Scientist: What is the starting design, and how does it sit?

Colleague: It is a nanobody against BrxF, a Clostridia BREX-3 P-loop protein. Every structure and outcome here is predicted, and none is measured.

Scientist: Here are the sequences, with the nanobody numbered sequentially.

Target: MGRIIQYRLLQSENQTGLMRPVVYCDEKYCESLQQVSLNEKMAALLIKIKPERRTMRLERCFQEVLTNIPENSCIRDFDVLFNPAYKIDVLQLLTVANRSKSFSVLWPGTVADGKLVYAEDGYADYKEYDVEQYDITCVV

Nanobody: QVQLQESGGGLVQAGGSLRLSCAASGNGSNFSDMGWYRQAPGKEREFVAAIFGSNSRVYADSVKGRFTISRDNAKNTVYLQMNSLKPEDTAVYYCASYFLEYWGQGTQVTVSS

The predicted pose of the binder on its target:
Amino acid sequence: MGRIIQYRLLQSENQTGLMRPVVYCDEKYCESLQQVSLNEKMAALLIKIKPERRTMRLERCFQEVLTNIPENSCIRDFDVLFNPAYKIDVLQLLTVANRSKSFSVLWPGTVADGKLVYAEDGYADYKEYDVEQYDITCVV
Amino acid sequence: QVQLQESGGGLVQAGGSLRLSCAASGNGSNFSDMGWYRQAPGKEREFVAAIFGSNSRVYADSVKGRFTISRDNAKNTVYLQMNSLKPEDTAVYYCASYFLEYWGQGTQVTVSS
């Protein structure tokens, strides 16, 4: 079950007991980490694929990008994954991938009322994620 | 229906600058991402730049350092500032959602030597 904790309390947590990935909600919490922007890397792969095949190829492209980043990187700028045509659960994708590659993420949206939010209400790519429904540690 | 309208193209000498604009209108025209593609004669359409809801910006290698994408959400408009233009930048430039669901009609950019 996902948790929201304040950054100042993160050091008092048992690091081996944290649900992963750790999801940072402010860039200042990631400043000491090696940051990797996902949009550019994913766009480079996806643009070479016919649009109708992109959903089928999306997870492979994501794994290819993950293979080439350093262990324990903070992945940021992953807006490309929220394309509604892909019909994926982005937090689940990140959680599954974290089982085989250690990384944290910087959330590209906002956090409010126990939810991670991408985009704004009325936008075609708007999404809300109830933090409690995912195996993550959301850091505010 | 979503409509994307490009403007700002034209003829410019090598080393010059142009600023392209893309205005989005119609029902469902609110997107968190917008971008630019271009197509030169006899070539496939290629990615140029995109801006996302996180304010992340992505550029093709061939334009990094020369082109800047920006957005004015109040006007629902995306801009492409093109500096240090080269003849190789000659193409029809298309505004599109990065998701590629909607496309504009294109605006011609011609860079002469």

Colleague: CDR1 meets the target's Tyr123–Asp125 loop, CDR2 its Asn39 and Asp79, and CDR3 its Arg54. Framework residues cover target Ile47 and form a salt bridge with target Glu40. This design is our initial parent, replaced whenever a mutant beats it.

Scientist: Would a Val58Ile, Tyr98Glu, Leu100Ile mutant outbind the parent?

Colleague: Probably not; it is predicted to fall far short. Val58 originally rests against target Asn39 and Glu40, and Leu100 against target Arg54, while Tyr98 has no steady partner. The mutant has no reliable pose, leaving the cause unclear.

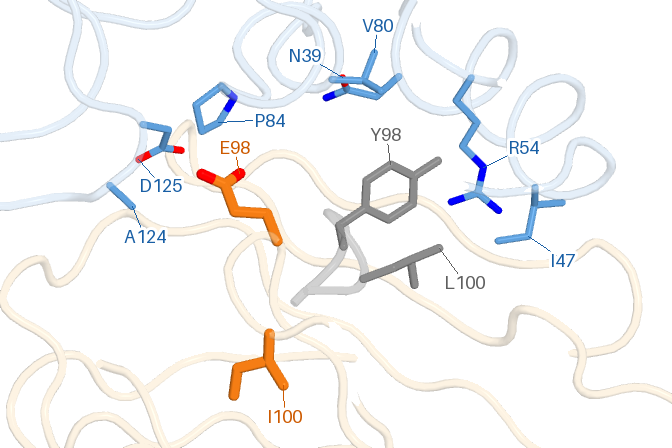
Tyr98Glu and Leu100Ile overlaid on the parent's pose near target Ile47 and Arg54, with old side chains gray, new ones orange and target residues blue. Only one of the repeated predictions is pictured each time, with dashes for its possible hydrogen bonds; only those that persist from model to model count as bonds in the text.

Scientist: Would switching to Ser32Trp, Ser56His, Phe99Thr and Leu100His improve our hit?

Colleague: No, it is a predicted setback, with uncertain placement. The parent's serines hydrogen-bond to target Asp125 and Asn39, and bulky rings may not fit there.

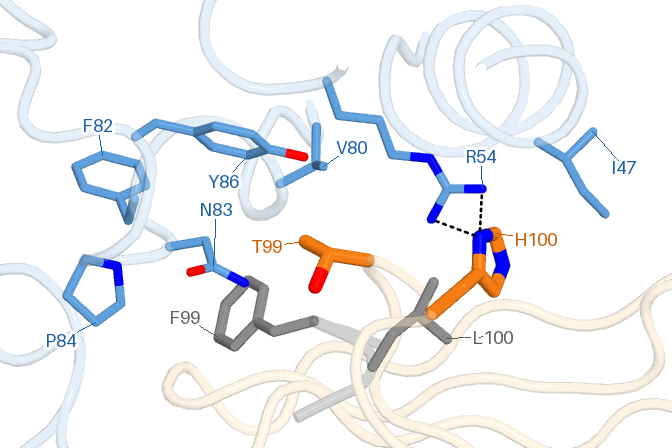
Phe99Thr and Leu100His near target Arg54, Val80 and Asn83.

Scientist: Characterise Gly53Leu, Ser56Asn, Tyr98Gly and Glu101Gln.

Colleague: Predicted binding improves, making this the parent. Gly53 hardly reaches the target, whereas leucine lies against its Ala119, Glu120 and Tyr123, plausibly burying more surface. Asn56 gives up the hydrogen bond to target Asn39, and Gly98 and Gln101 graze target Asn83. No substitution earns the credit alone.

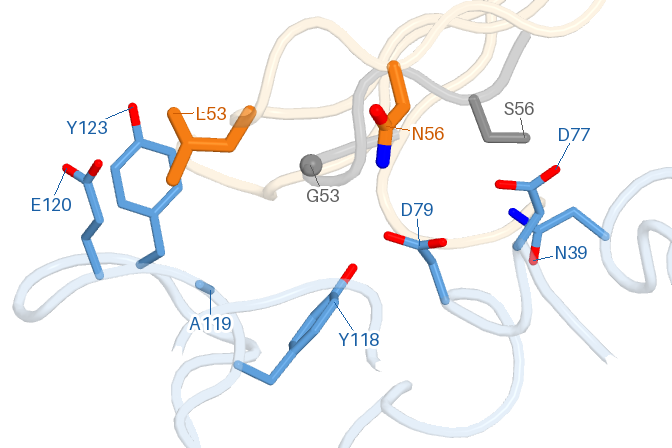
Gly53Leu and Ser56Asn near target Asn39, Ala119 and Tyr123.

Scientist: Should Asn30Leu, Phe31Ser, Phe52Asp and Leu100Ile go into affinity maturation?

Colleague: No; they are predicted to undermine binding severely, and no dependable pose emerges. Phe31 covers target Ala124 in the parent, and Phe52 covers target Asn39 and Asp79. Both rings go, and Asp52 might repel that aspartate.

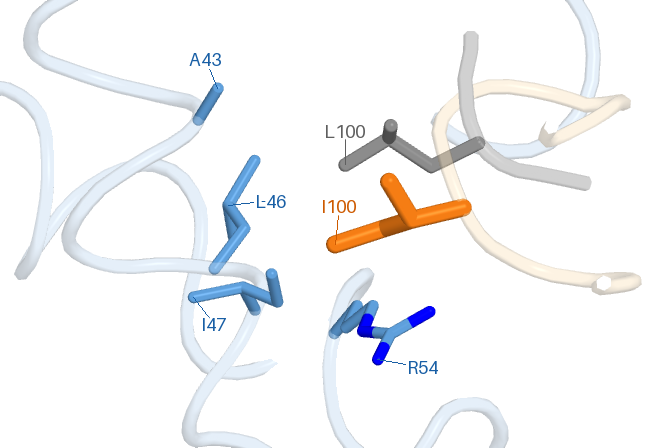
Leu100Ile near target Ala43, Leu46, Ile47 and Arg54.

Scientist: Give me a call on Ser29Leu with Asn30Ser: keep, cut, or indifferent?

Colleague: Indifferent; computed binding is about flat, so the parent stays. Leu29 adds contact with target Tyr123 and Ala124. Ser30 keeps asparagine's hydrogen bond to target Ala124, which runs between backbones and needs no particular side chain.

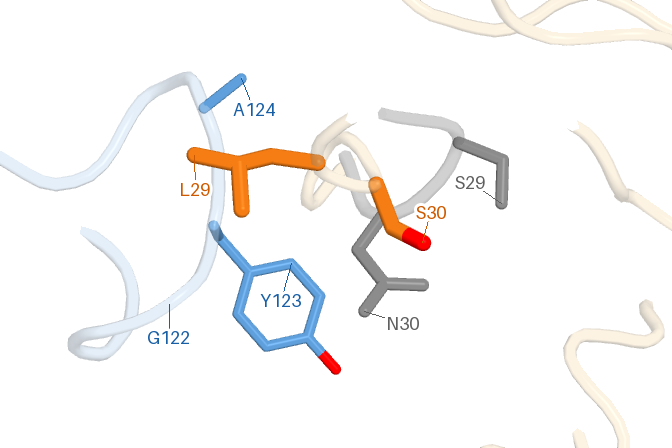
Ser29Leu and Asn30Ser near target Tyr123 and Ala124.

Scientist: If Phe52Asp with Leu53Lys were built, would it bind better?

Colleague: Probably not; the prediction is far worse, without a trustworthy pose. Charges replace two hydrophobic residues lying against target Asp79 and Tyr123. Burying charges is costly, which may outweigh any attraction between Lys53 and target Glu120.

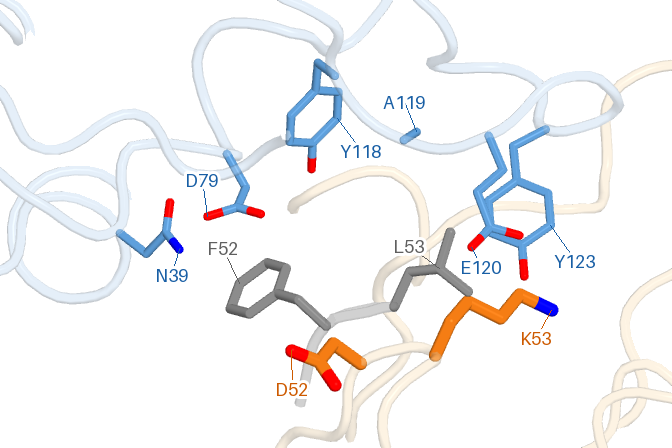
Phe52Asp and Leu53Lys near target Asp79, Glu120 and Tyr123.

Scientist: Would Asn30His, Phe31Tyr, Asn56Ser and Gly98Ser be an upgrade?

Colleague: No, modelled binding slips back. Ser56 gains a hydrogen bond to target Asp77, but His30 loses the backbone bond to target Ala124, and Tyr31 leaves that alanine too. A loosened CDR1 may be the cost.

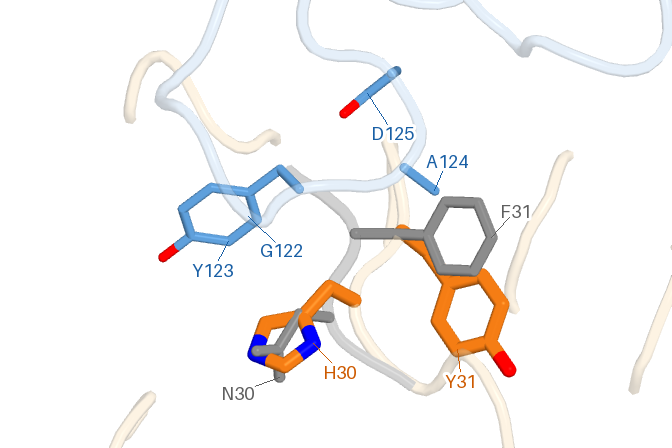
Asn30His and Phe31Tyr near target Tyr123, Ala124 and Asp125.

Scientist: How does binding fare with Asp33Phe, Ser54Gly, Gly98Glu and Leu100Gly?

Colleague: It is predicted to be badly impaired. The mutant removes Asp33's like charge near target Asp125, but also Leu100's side chain from target Ala43, Leu46 and Ile47. With no credible pose, I can't assign blame.

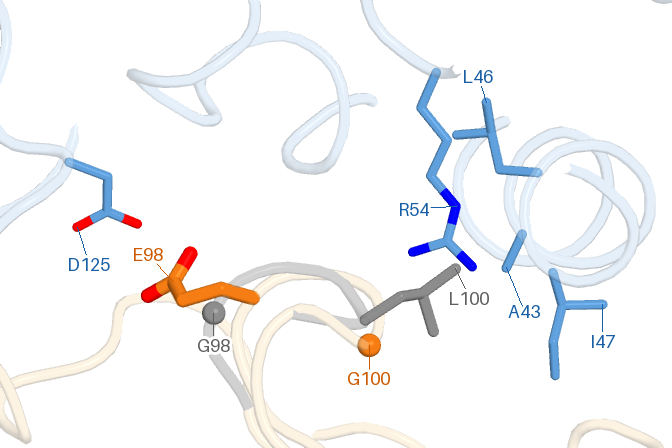
Gly98Glu and Leu100Gly overlaid on the parent's pose near target Ile47 and Arg54.

Scientist: Are Phe31Leu, Ser54Arg and Phe99Leu worth taking into maturation?

Colleague: No; they are expected to weaken binding. Leu31 still meets target Ala124, and the new arginine only skims the surface. Phe99 spans target Asp79, Val80, Asn83 and Asp125, whereas leucine retains just Val80, perhaps underfilling the site in this pose.

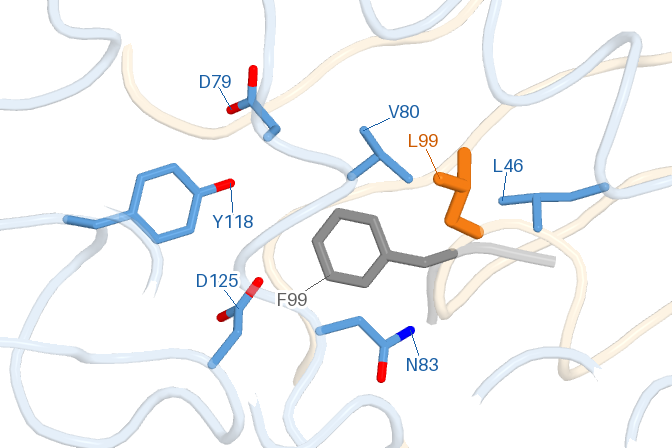
Phe99Leu near target Asp79, Val80, Asn83 and Asp125.

Scientist: Keep or cut Phe31Trp, Phe52Asn, Leu53Tyr and Leu100Glu?

Colleague: Cut; predicted binding worsens sharply. The nanobody docks differently, with Trp31 against target Phe62 and Leu66, Tyr53 against target Val96, and Glu100 without a steady partner. These contacts apparently cannot replace the original ones.

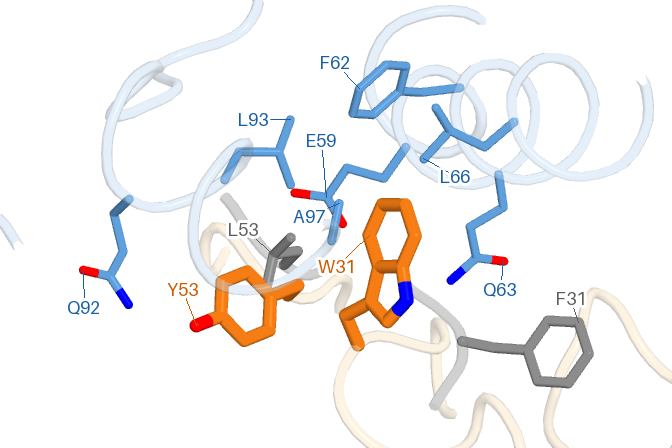
Phe31Trp and Leu53Tyr near target Glu59, Phe62 and Leu66, with the parent overlaid on the mutant's pose.

Scientist: Would Leu53Ile with Gly98Ile beat the parent?

Colleague: Probably not; it is modelled as much weaker. The pose shifts, taking residue 53 from target Ala119, Glu120 and Tyr123 to Asp125, while Ile98 meets target Ala43. Binder Asn30 and Phe31 lose target Ala124. Isoleucine branches close to the backbone, which might strain either loop.

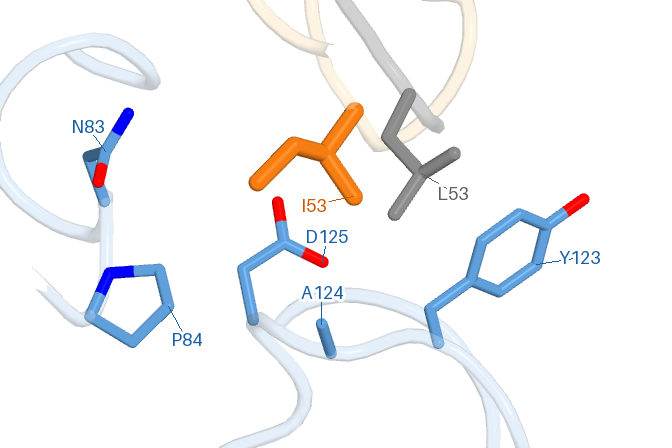
Leu53Ile near target Tyr123 and Asp125, with the parent overlaid on the mutant's pose.

Scientist: Would adopting Phe31Leu, Ser54Asp, Phe99Leu and Leu100Glu improve our hit?

Colleague: No, a large setback is predicted, and the pose is unresolved. Two rings shrink, and acids replace Ser54, near target Pro108, and Leu100, on a hydrophobic patch. Extra negative charge may suit this acidic site poorly.

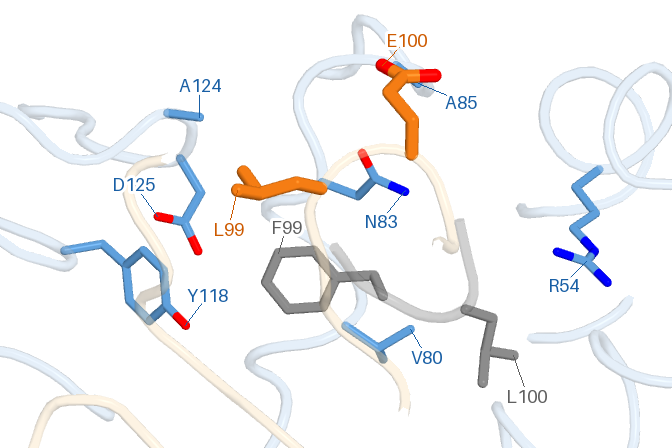
Phe99Leu and Leu100Glu overlaid on the parent's pose near target Arg54 and Val80.

Scientist: Characterise Ser54Leu, Tyr59Arg, Gly98Ala and Leu100Tyr.

Colleague: Computed binding is greatly impaired, with no convincing pose. Binder Ser54, Tyr59 and Gly98 make only glancing contacts, while Leu100 sits against target Ile47. Crowding is possible, but the contacts don't settle it.

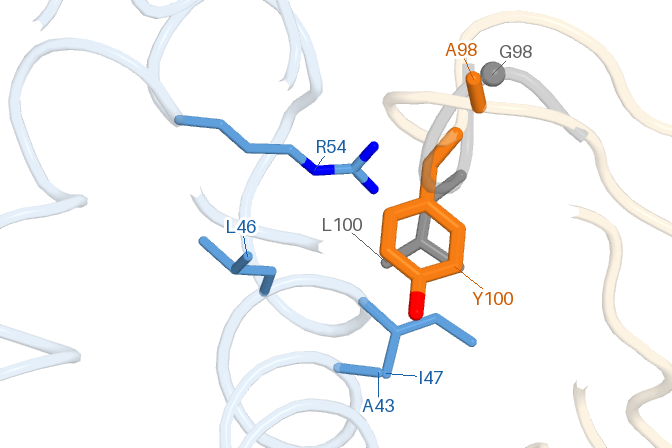
Gly98Ala and Leu100Tyr overlaid on the parent's pose near target Ala43 and Ile47.

Scientist: Should Phe31Trp, Asp33Asn, Val58Lys and Phe99Lys enter maturation?

Colleague: No; they are predicted to damage binding heavily, leaving placement uncertain. Asn33 removes a charge near target Asp125, but lysine replaces the ring covering target Val80, and Trp31 may be too large beside target Ala124.

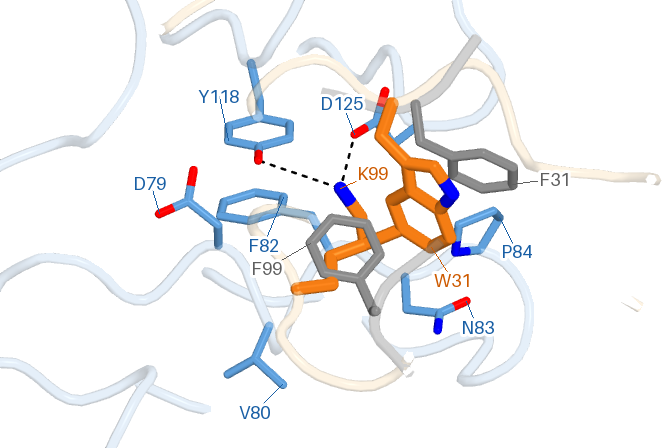
Phe31Trp and Phe99Lys near target Val80, Asn83 and Asp125.

Scientist: What's your call on Asn56Ser with Leu100Gly?

Colleague: Keep; predicted binding improves greatly, and this becomes the parent. The pose shifts. Where Asn56 only grazes target Asp77, serine rests against it and hydrogen-bonds to target Asn39. Binder Ser54 regains its bond to target Asp79. Gly100 makes no steady contact, but Phe99 takes over target Ala43, Ile47 and Arg54. Glycine may let CDR3 resettle. Each substitution also appears in a weaker mutant, so context seems to matter.

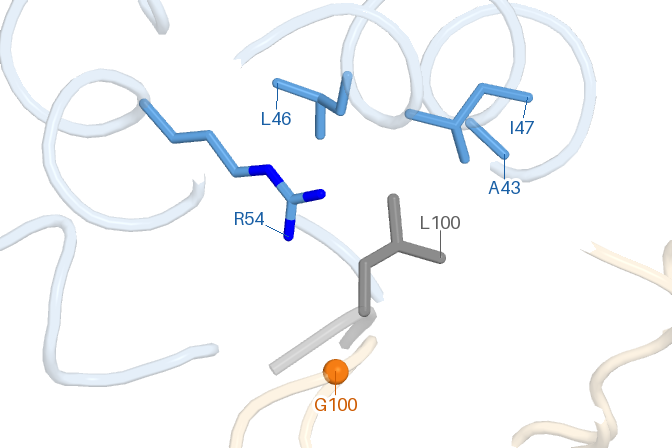
Leu100Gly near target Ala43, Leu46, Ile47 and Arg54.

Scientist: Would a mutant with Asn30Leu, Leu53Phe and Phe99Leu beat that parent?

Colleague: Most likely yes, by the prediction, so it carries forward. Phe53 keeps the backbone bond to target Asp79 and extends coverage from target Ala119 to Tyr118, Glu120 and Tyr123, plausibly helped by its broad ring. Leu30 preserves the backbone bond to target Ala124. Leu99 loses target Ile47 but holds Ala43 and Arg54, a different setting from the earlier Phe99Leu mutants. Individual contributions remain unseparated.

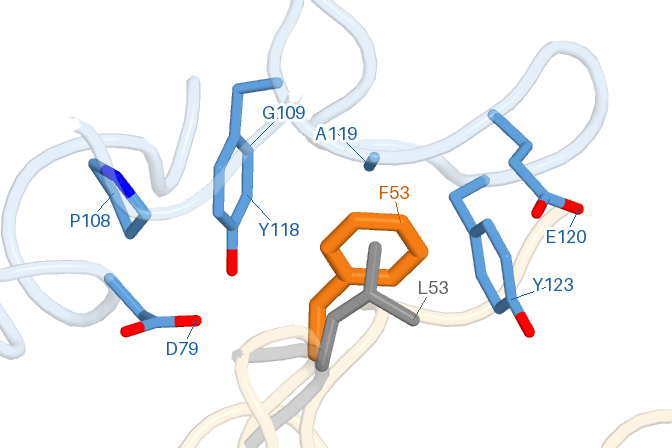
Leu53Phe near target Asp79, Tyr118, Ala119, Glu120 and Tyr123.

Scientist: Which design is best overall?

Colleague: That one, with a confidently modelled interface and far better predicted binding than the start. It carries Asn30Leu, Gly53Phe, Tyr98Gly, Phe99Leu, Leu100Gly and Glu101Gln.

Final sequence: QVQLQESGGGLVQAGGSLRLSCAASGNGSLFSDMGWYRQAPGKEREFVAAIFFSNSRVYADSVKGRFTISRDNAKNTVYLQMNSLKPEDTAVYYCASGLGQYWGQGTQVTVSS

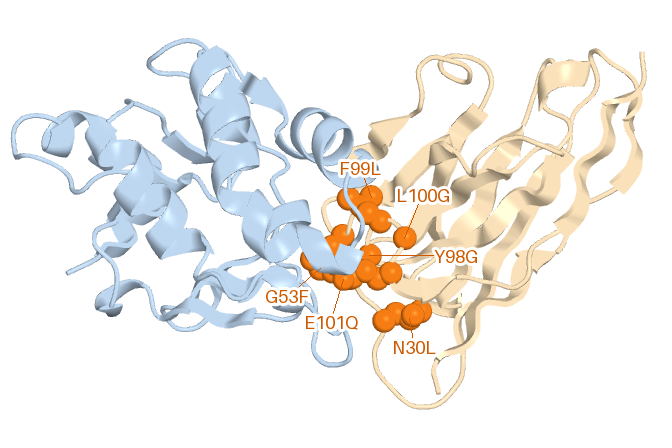
The whole final complex, with the target pale blue, the binder pale orange and side chains differing from the start as orange spheres.

Scientist: What does this target want from a binder?

Colleague: The predictions favor hydrophobic rings at binder positions 31, 52 and 53, covering target Ala124, Asp79 and Val80, and the Tyr118–Tyr123 stretch respectively. Small hydrogen-bonding serines suit 32, 54 and 56, facing target Asp125, Asp79 and Asn39. Position 30 contributes mainly through its backbone. In CDR3, they favor a hydrophobic residue at 99 between two glycines, with backbone bonds to target Arg54. Framework Phe47 and Lys64 hold target Ile47 and Glu40.

They disfavor mutants with charges at 52, 53 or 98–100, or with Phe31 replaced, though those changes always come alongside others.